The target was the small subunit of exodeoxyribonuclease 7 from Gemmatimonadota, or possibly one domain of it, and the binder was an 89-residue helical minibinder.

Target sequence: MSLEGRLRRLEEIVGQLETQDLELDRALAIFEEGVVHVREAERALAAAELRVEELLGDGDTLSTRPLGVGEE

Starting binder sequence: SSEELSEEEKREVEREAREFIQEPADFVSALVKDPGMSRTAKRLLIILFEALAKKAIKAAIEILGDDGEEVEEELEEELEEILERLRRQ

Here is the predicted structure of the unmutated complex.
Amino acid sequence: MSLEGRLRRLEEIVGQLETQDLELDRALAIFEEGVVHVREAERALAAAELRVEELLGDGDTLSTRPLGVGEE
Amino acid sequence: SSEELSEEEKREVEREAREFIQEPADFVSALVKDPGMSRTAKRLLIILFEALAKKAIKAAIEILGDDGEEVEEELEEELEEILERLRRQ
Repeated sequence: MSLEGRLRRLEEIVGQLETQDLELDRALAIFEEGVVHVREAERALAAAELRVEELLGDGDTLSTRPLGVGEE
Repeated sequence: SSEELSEEEKREVEREAREFIQEPADFVSALVKDPGMSRTAKRLLIILFEALAKKAIKAAIEILGDDGEEVEEELEEELEEILERLRRQ
């Protein structure tokens, strides 16, 4: 699933939890699905940043990563 | 509500709602403590959790009917305490 697809699904899940009359077991299921999308989005962003650092030419040794890692 | 509940039945409904909320709260708590997670991701997790918890409270109040006002106040106060702790992570 694409990053954009995950964010779109997250918006839908929040809307469903806030507005629809859902049974609690279904609400828990889509909450857990939402948590997965948040974690996978963070993982994808971390992986993309690492690849950008590699393309920017971190020499042949382990080095301090350039700024670009969020402080959050 | 359609009927008056005993004190034991009211306490059971309240306990069940509290238990339903606690496991997702603990799960989100562990995730938001991760220093590698962005502030935006932490905020989204807390929004998801709050929405779920409010549904559990509403379900409890629908069962309790007229007996639910005190239980609603207790559960919402506890929810706010949980949210404050999560937001401080």

The site was a largely hydrophobic helical surface of the target, including Val14, Leu17, Leu24, Leu28, Phe31, Val35 and Val38, with a loop at Gln20 to Leu22. The binder met it mainly with its first and second helices. All structures and binding effects came from evaluating computer-generated interfaces, and none was measured. Each variant was built on, and compared with, the parent sequence, meaning the best design up to that point.

According to the prediction, L48P made the binder far worse at holding the target. Leu48, in the binder's second helix, had rested against target Phe31 and Gly34. Proline touched Val14 and Phe31 but left Gly34. Proline lacks a backbone amide hydrogen, so it probably strained the helix as well as covering less of this surface.

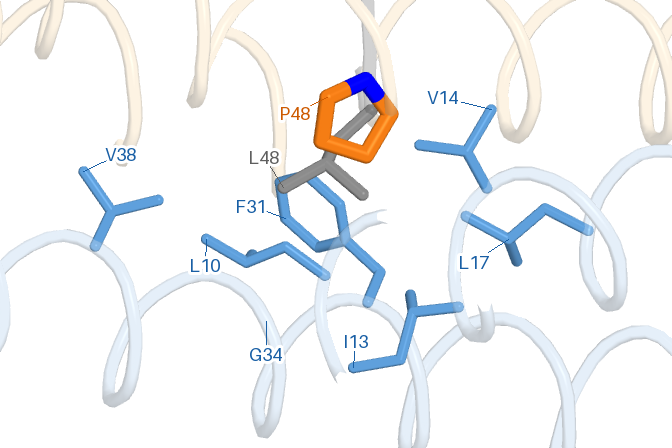
L48P near target Val14, Phe31 and Gly34, with the old side chain gray, the new one orange and target residues blue. Throughout, dashed lines are the polar contacts of just the one model drawn; the description keeps to bonds found in a majority of the models.

L52W was much weaker than the parent sequence in predicted binding. Binder Leu52, a turn further along, had sat among target Ala27, Leu28 and Phe31. Tryptophan kept these and reached Leu24, but binder Val28 lost touch with Phe31. The indole may have been too bulky to fit without disturbing its neighbours.

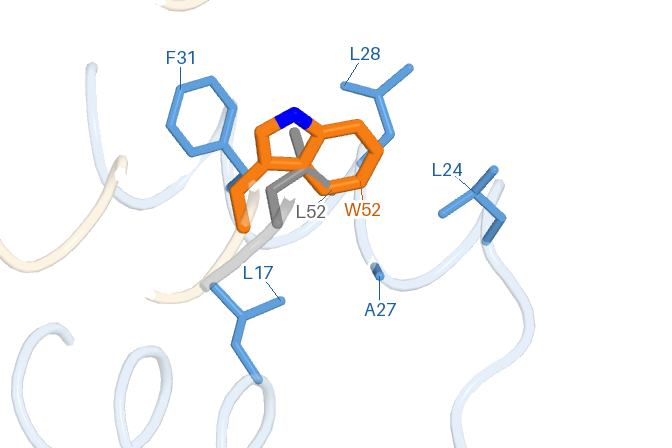
L52W with target Leu24, Ala27, Leu28 and Phe31.

Against the target, the V28K, M37V, L48M form was predicted to perform far worse than the parent sequence. It could not be placed reliably, so its contacts were unknown. Binder Val28 and Leu48 had both met target Phe31, while Met37, in a loop, only grazed Glu42. A charge beside Phe31 was a plausible liability, but the substitutions were not separated.

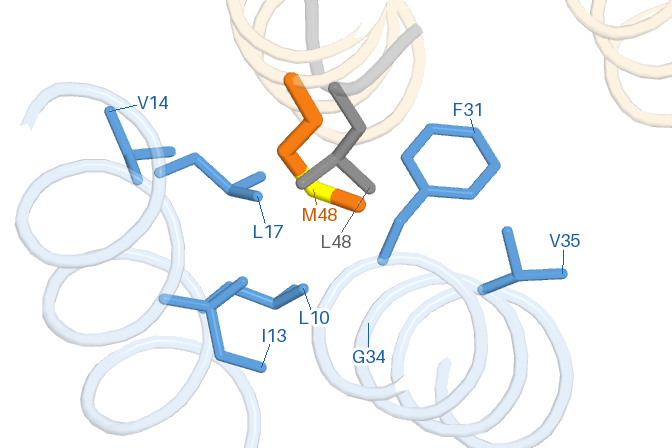
L48M with target Val14, Leu17, Phe31 and Gly34.

For F27Y, R39N and L48Y together, the model expected binding to fall sharply. Binder Tyr27, in the first helix, kept the contact with target Val35, and position 39 had no lasting contact either way. Tyr48 extended to target Leu10, Ile13 and Val14 and hydrogen-bonded to the Leu10 backbone, while binder Ile47 lost Val14. Crowding by this ring was one possible cause.

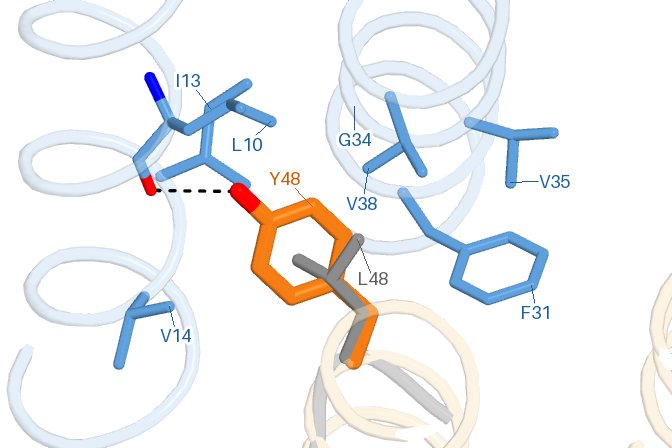
L48Y with target Leu10, Ile13, Val14, Phe31 and Gly34.

Engineered into the parent sequence, R39K, L48K and K55V greatly loosened predicted binding and left no dependable model of the complex. Binder Arg39 had stood clear of the target, but the other substitutions put a charge at a hydrophobic contact and removed the hydrogen bonds from Lys55 to the backbone of target Leu17 and Gln20. Either could have been costly.

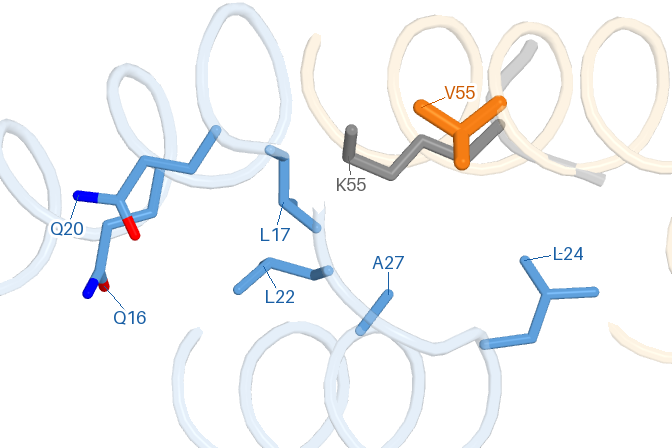
K55V laid onto the earlier design's pose, near target Leu17, Gln20 and Leu22.

Variant L45W had a computed affinity far below that of the parent sequence. Binder Leu45, in the second helix, had lain against target Val35 and Val38. Tryptophan added Arg39 and a hydrogen bond to Glu42, but the binder shifted. Although new contacts formed elsewhere, binder Val28 lost target Phe31, Leu52 lost target Leu28, and Lys55 lost its bond to Leu17. The large ring seemed to displace the rest of the interface.

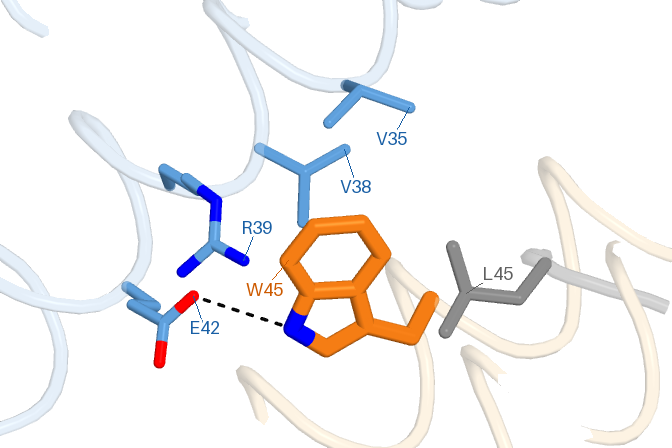
L45W with target Val35, Val38, Arg39 and Glu42.

The prediction was that F27R, R39Y and F49H made the binder much worse at holding the target. Binder position 27 traded its contact with target Val35 for a salt bridge to Glu32. Position 39 stayed off the interface, and His49, like Phe49, only brushed target Phe31. An exposed ion pair may have been a poor exchange for hydrophobic cover, though the other substitutions could also have mattered.

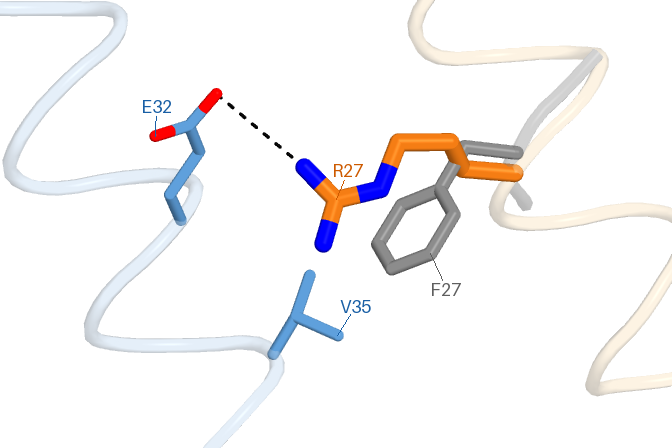
F27R with target Glu32 and Val35.

Compared with the parent sequence, the S38Q, L44V, A51G variant was predicted to be far weaker. Its position on the target was uncertain. Binder Ser38, in the loop, had hydrogen-bonded to target Glu42, while Leu44 had touched Val38 and Ala51 had touched Leu17. Valine and glycine offer less surface and favor helices less than the residues they replaced, which may have contributed.

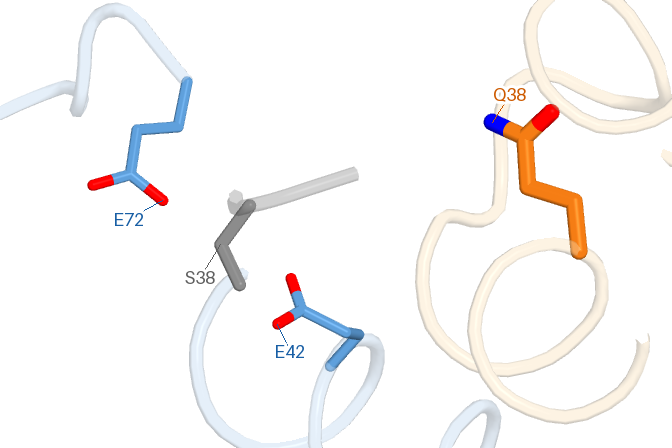
S38Q laid onto the earlier design's pose, with target Glu42 and Glu72.

The K55Q form performed better against the target than the parent sequence in the prediction. Like lysine, binder Gln55 hydrogen-bonded to the backbone of target Leu17 and Gln20. It now also touched Ala27, and binder Lys58 gained a salt bridge to Asp21. A neutral amide probably satisfied the backbone at a lower cost than a charge partly buried among leucines. K55Q was carried into the parent sequence.

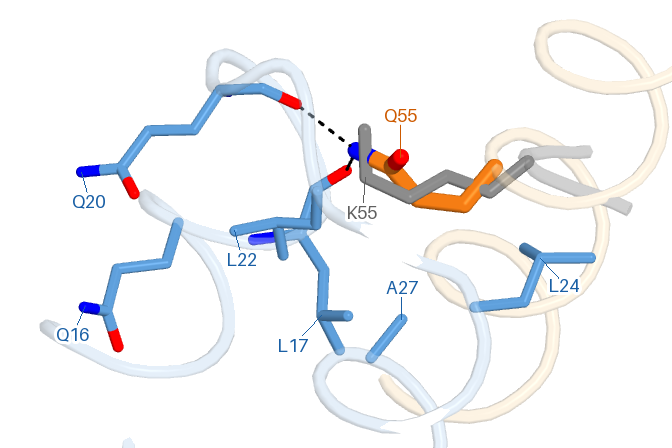
K55Q with target Leu17, Gln20, Leu22 and Ala27.

With F27Y, I47R and A51L, the model expected binding to rise. Binder Tyr27 still met target Val35. In the second helix, Arg47 exchanged isoleucine's contact with Val14 for a salt bridge to Glu18, and Leu51 spanned Val14, Leu17 and Glu18, where alanine had reached only Leu17. The new charge pair and the wider cover were both plausible contributors. All three substitutions joined K55Q in the parent sequence.

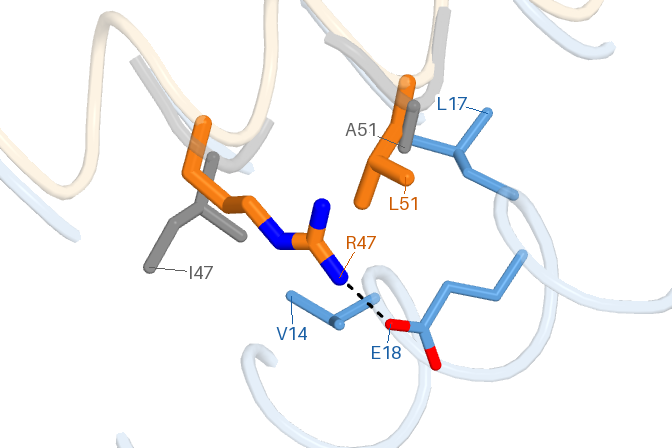
A51L and I47R with target Val14, Leu17 and Glu18.

Introduced into this parent sequence, L52K loosened modelled binding severely. Binder Lys52 kept target Phe31 but lost Ala27 and Leu28, and a new hydrogen bond from Gln55 to the Leu22 backbone did not compensate. As with tryptophan, the replacement seemed a poor match for a leucine-sized hydrophobic pocket, this time because of charge.

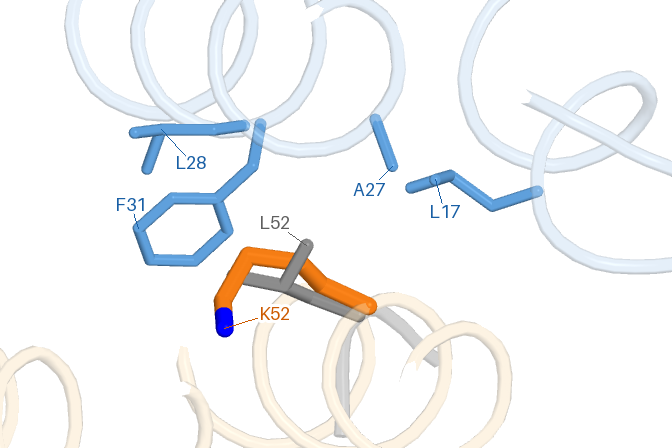
L52K with target Leu17, Ala27, Leu28 and Phe31.

Variant L51A roughly matched the parent sequence in predicted affinity. Binder Ala51 retained target Leu17 and gave up Val14 and Glu18, while Gln55 gained a bond to the Leu22 backbone. Leucine's extra reach therefore appeared to add little, pointing to I47R, F27Y or both as the source of the earlier gain. The parent sequence kept Leu51.

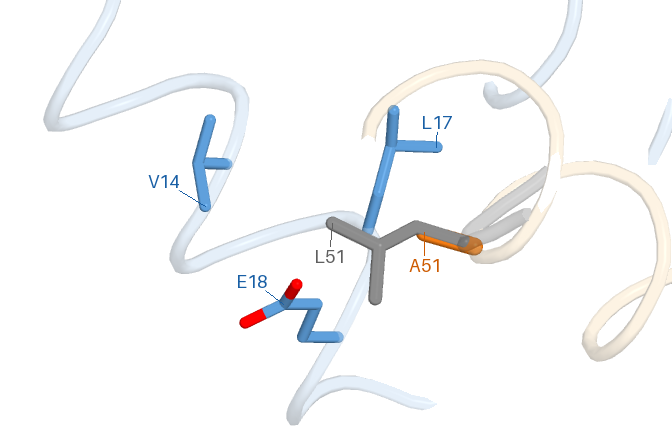
L51A with target Val14, Leu17 and Glu18.

By the prediction, L44Y, R47I and A56V left the binder far less able to hold the target. Binder Tyr44 still touched target Val38, and Val56 still touched Leu24, but Ile47 lost the Glu18 salt bridge and found no steady partner. Gln55 also moved a backbone hydrogen bond from Gln20 to Thr19. The result was consistent with a useful Arg47, although added bulk at 44 or 56 could equally have hurt.

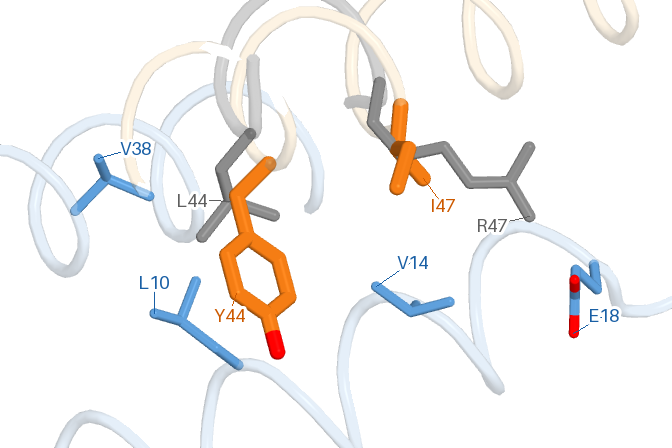
L44Y and R47I with target Leu10, Val14, Glu18 and Val38.

The Y27H, L48Y, L51M variant was computed to be much weaker than the parent sequence. No trustworthy arrangement emerged to show what became of the contacts with target Val35, Phe31 and Leu17. Tyrosine at binder position 48 had again accompanied a large loss, though never as a lone substitution.

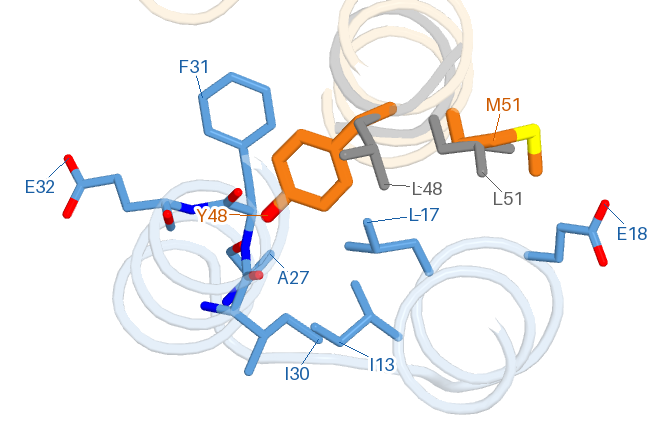
L48Y and L51M laid onto the earlier design's pose, near target Ile13, Leu17, Glu18 and Phe31.

In the model, the L45K form fared far worse against the target than the parent sequence. Binder Lys45 still lay along target Val35 and Val38. Binder Leu31 lost target Arg39, while Tyr27 gained Phe31 and Leu48 gained Val35. These small changes did not explain so large a loss. A positive charge beside the valines and near Arg39 was the likely problem.

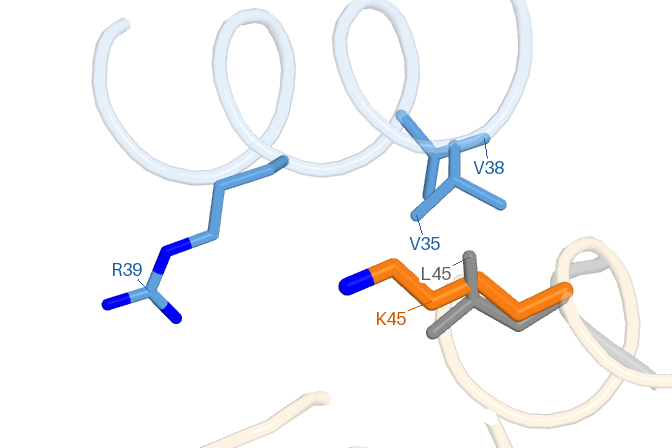
L45K with target Val35, Val38 and Arg39.

For L45I, L48M and Q55W, binding was expected to drop steeply. Binder Ile45 lost target Val35, while Met48 spread to Leu10, Val14, Leu17 and Val35. Trp55 lay across the target loop, bonding to the backbone of Leu22 in place of Leu17 and Gln20. Binder Leu51 lost Val14, and the salt bridge from Lys58 to Asp21 disappeared. Broader hydrophobic contact apparently did not repay the disruption, whichever substitution caused it.

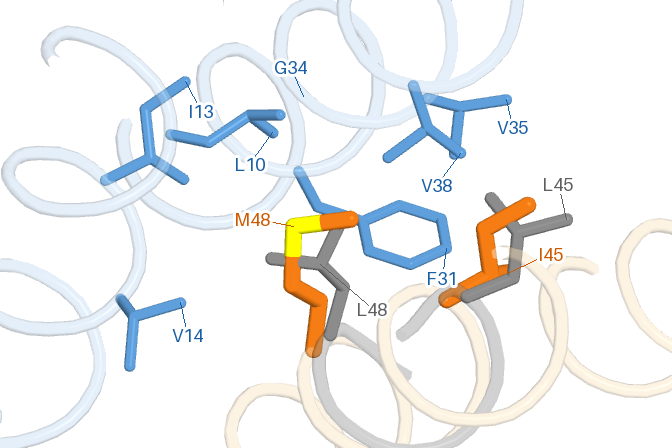
L48M and L45I with target Leu10, Val14, Phe31, Val35 and Val38.

Built into the parent sequence, L52D loosened predicted binding. Binder Asp52 touched target Phe31 and hydrogen-bonded to the Leu28 backbone, but the hydrophobic contacts with Ala27 and Leu28 were gone, and binder Ala56 left Leu24. Charge again seemed unsuited to this pocket. The contacts did not clearly show why the loss was milder than with lysine or tryptophan.

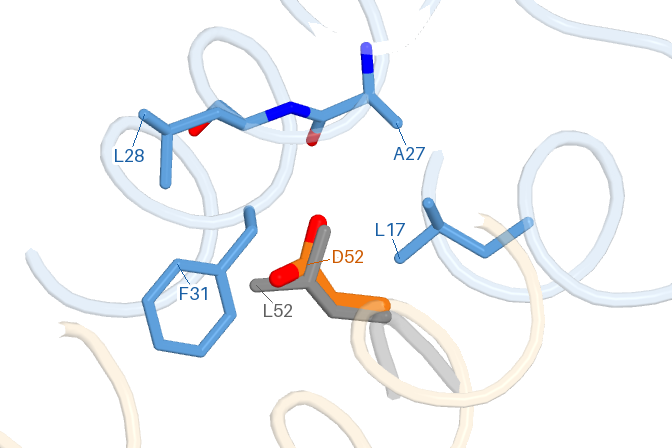
L52D with target Leu17, Ala27, Leu28 and Phe31.

Variant Y27P, L51Y, K58N had greatly decreased predicted affinity relative to the parent sequence. The model could not settle on a binding mode. The variant put proline in the binder's first helix, added a large ring facing target Leu17 and removed the charge that paired with Asp21. Any of these might have contributed.

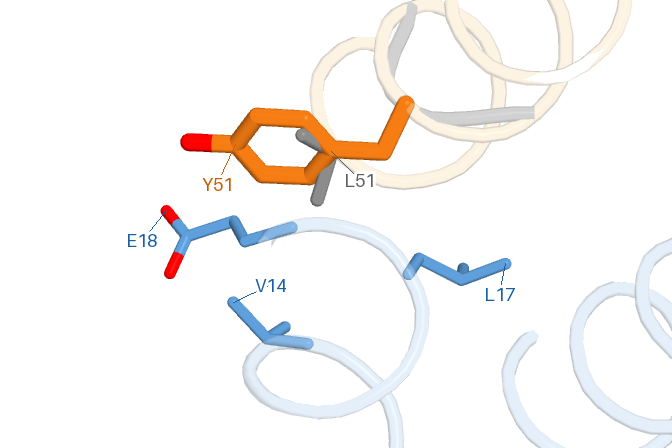
L51Y laid onto the earlier design's pose, with target Val14, Leu17 and Glu18.

The best design overall carried F27Y, I47R, A51L and K55Q. It was predicted to bind far better than the starting binder, and its interface was modelled with confidence.

Final binder sequence: SSEELSEEEKREVEREAREFIQEPADYVSALVKDPGMSRTAKRLLIRLFELLAKQAIKAAIEILGDDGEEVEEELEEELEEILERLRRQ

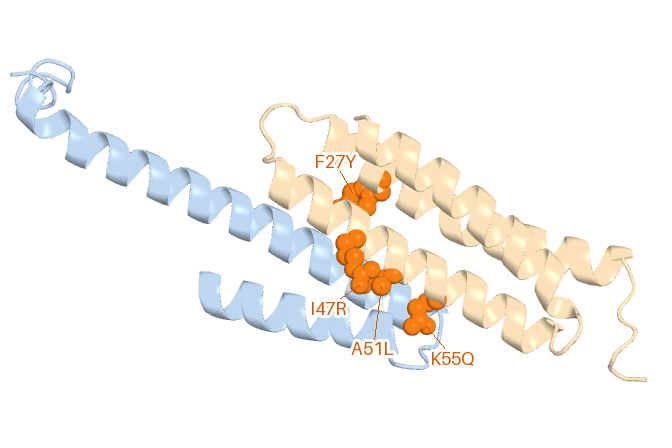
The whole final complex, with the target pale blue, the binder pale orange and side chains that differ from the start as orange spheres.

For this target, the predictions favored a hydrophobic centre with polar contacts at its edges. Binder Leu45, Leu48 and Leu52 carried the centre, covering target Val35 and Val38, Phe31 and Gly34, and Ala27, Leu28 and Phe31, respectively. Every variant that replaced one of them was predicted to be weaker, although at position 48 only proline was tested alone. Binder Phe20, Pro24, Val28 and an aromatic residue at 27 completed this surface, while position 51 accepted alanine or leucine.

At the edges, the predictions preferred neutral Gln55 to lysine for bonding to the backbone of target Leu17 and Gln20. The favored design also paired binder Arg47 with target Glu18, Lys58 with Asp21 and Ser38 with Glu42, though none of these was tested alone. Binder Glu62 remained near the like-charged Asp21, an untested place for improvement. The changes to avoid were proline within the second helix and either charge or tryptophan at the central leucines, even when they created new contacts.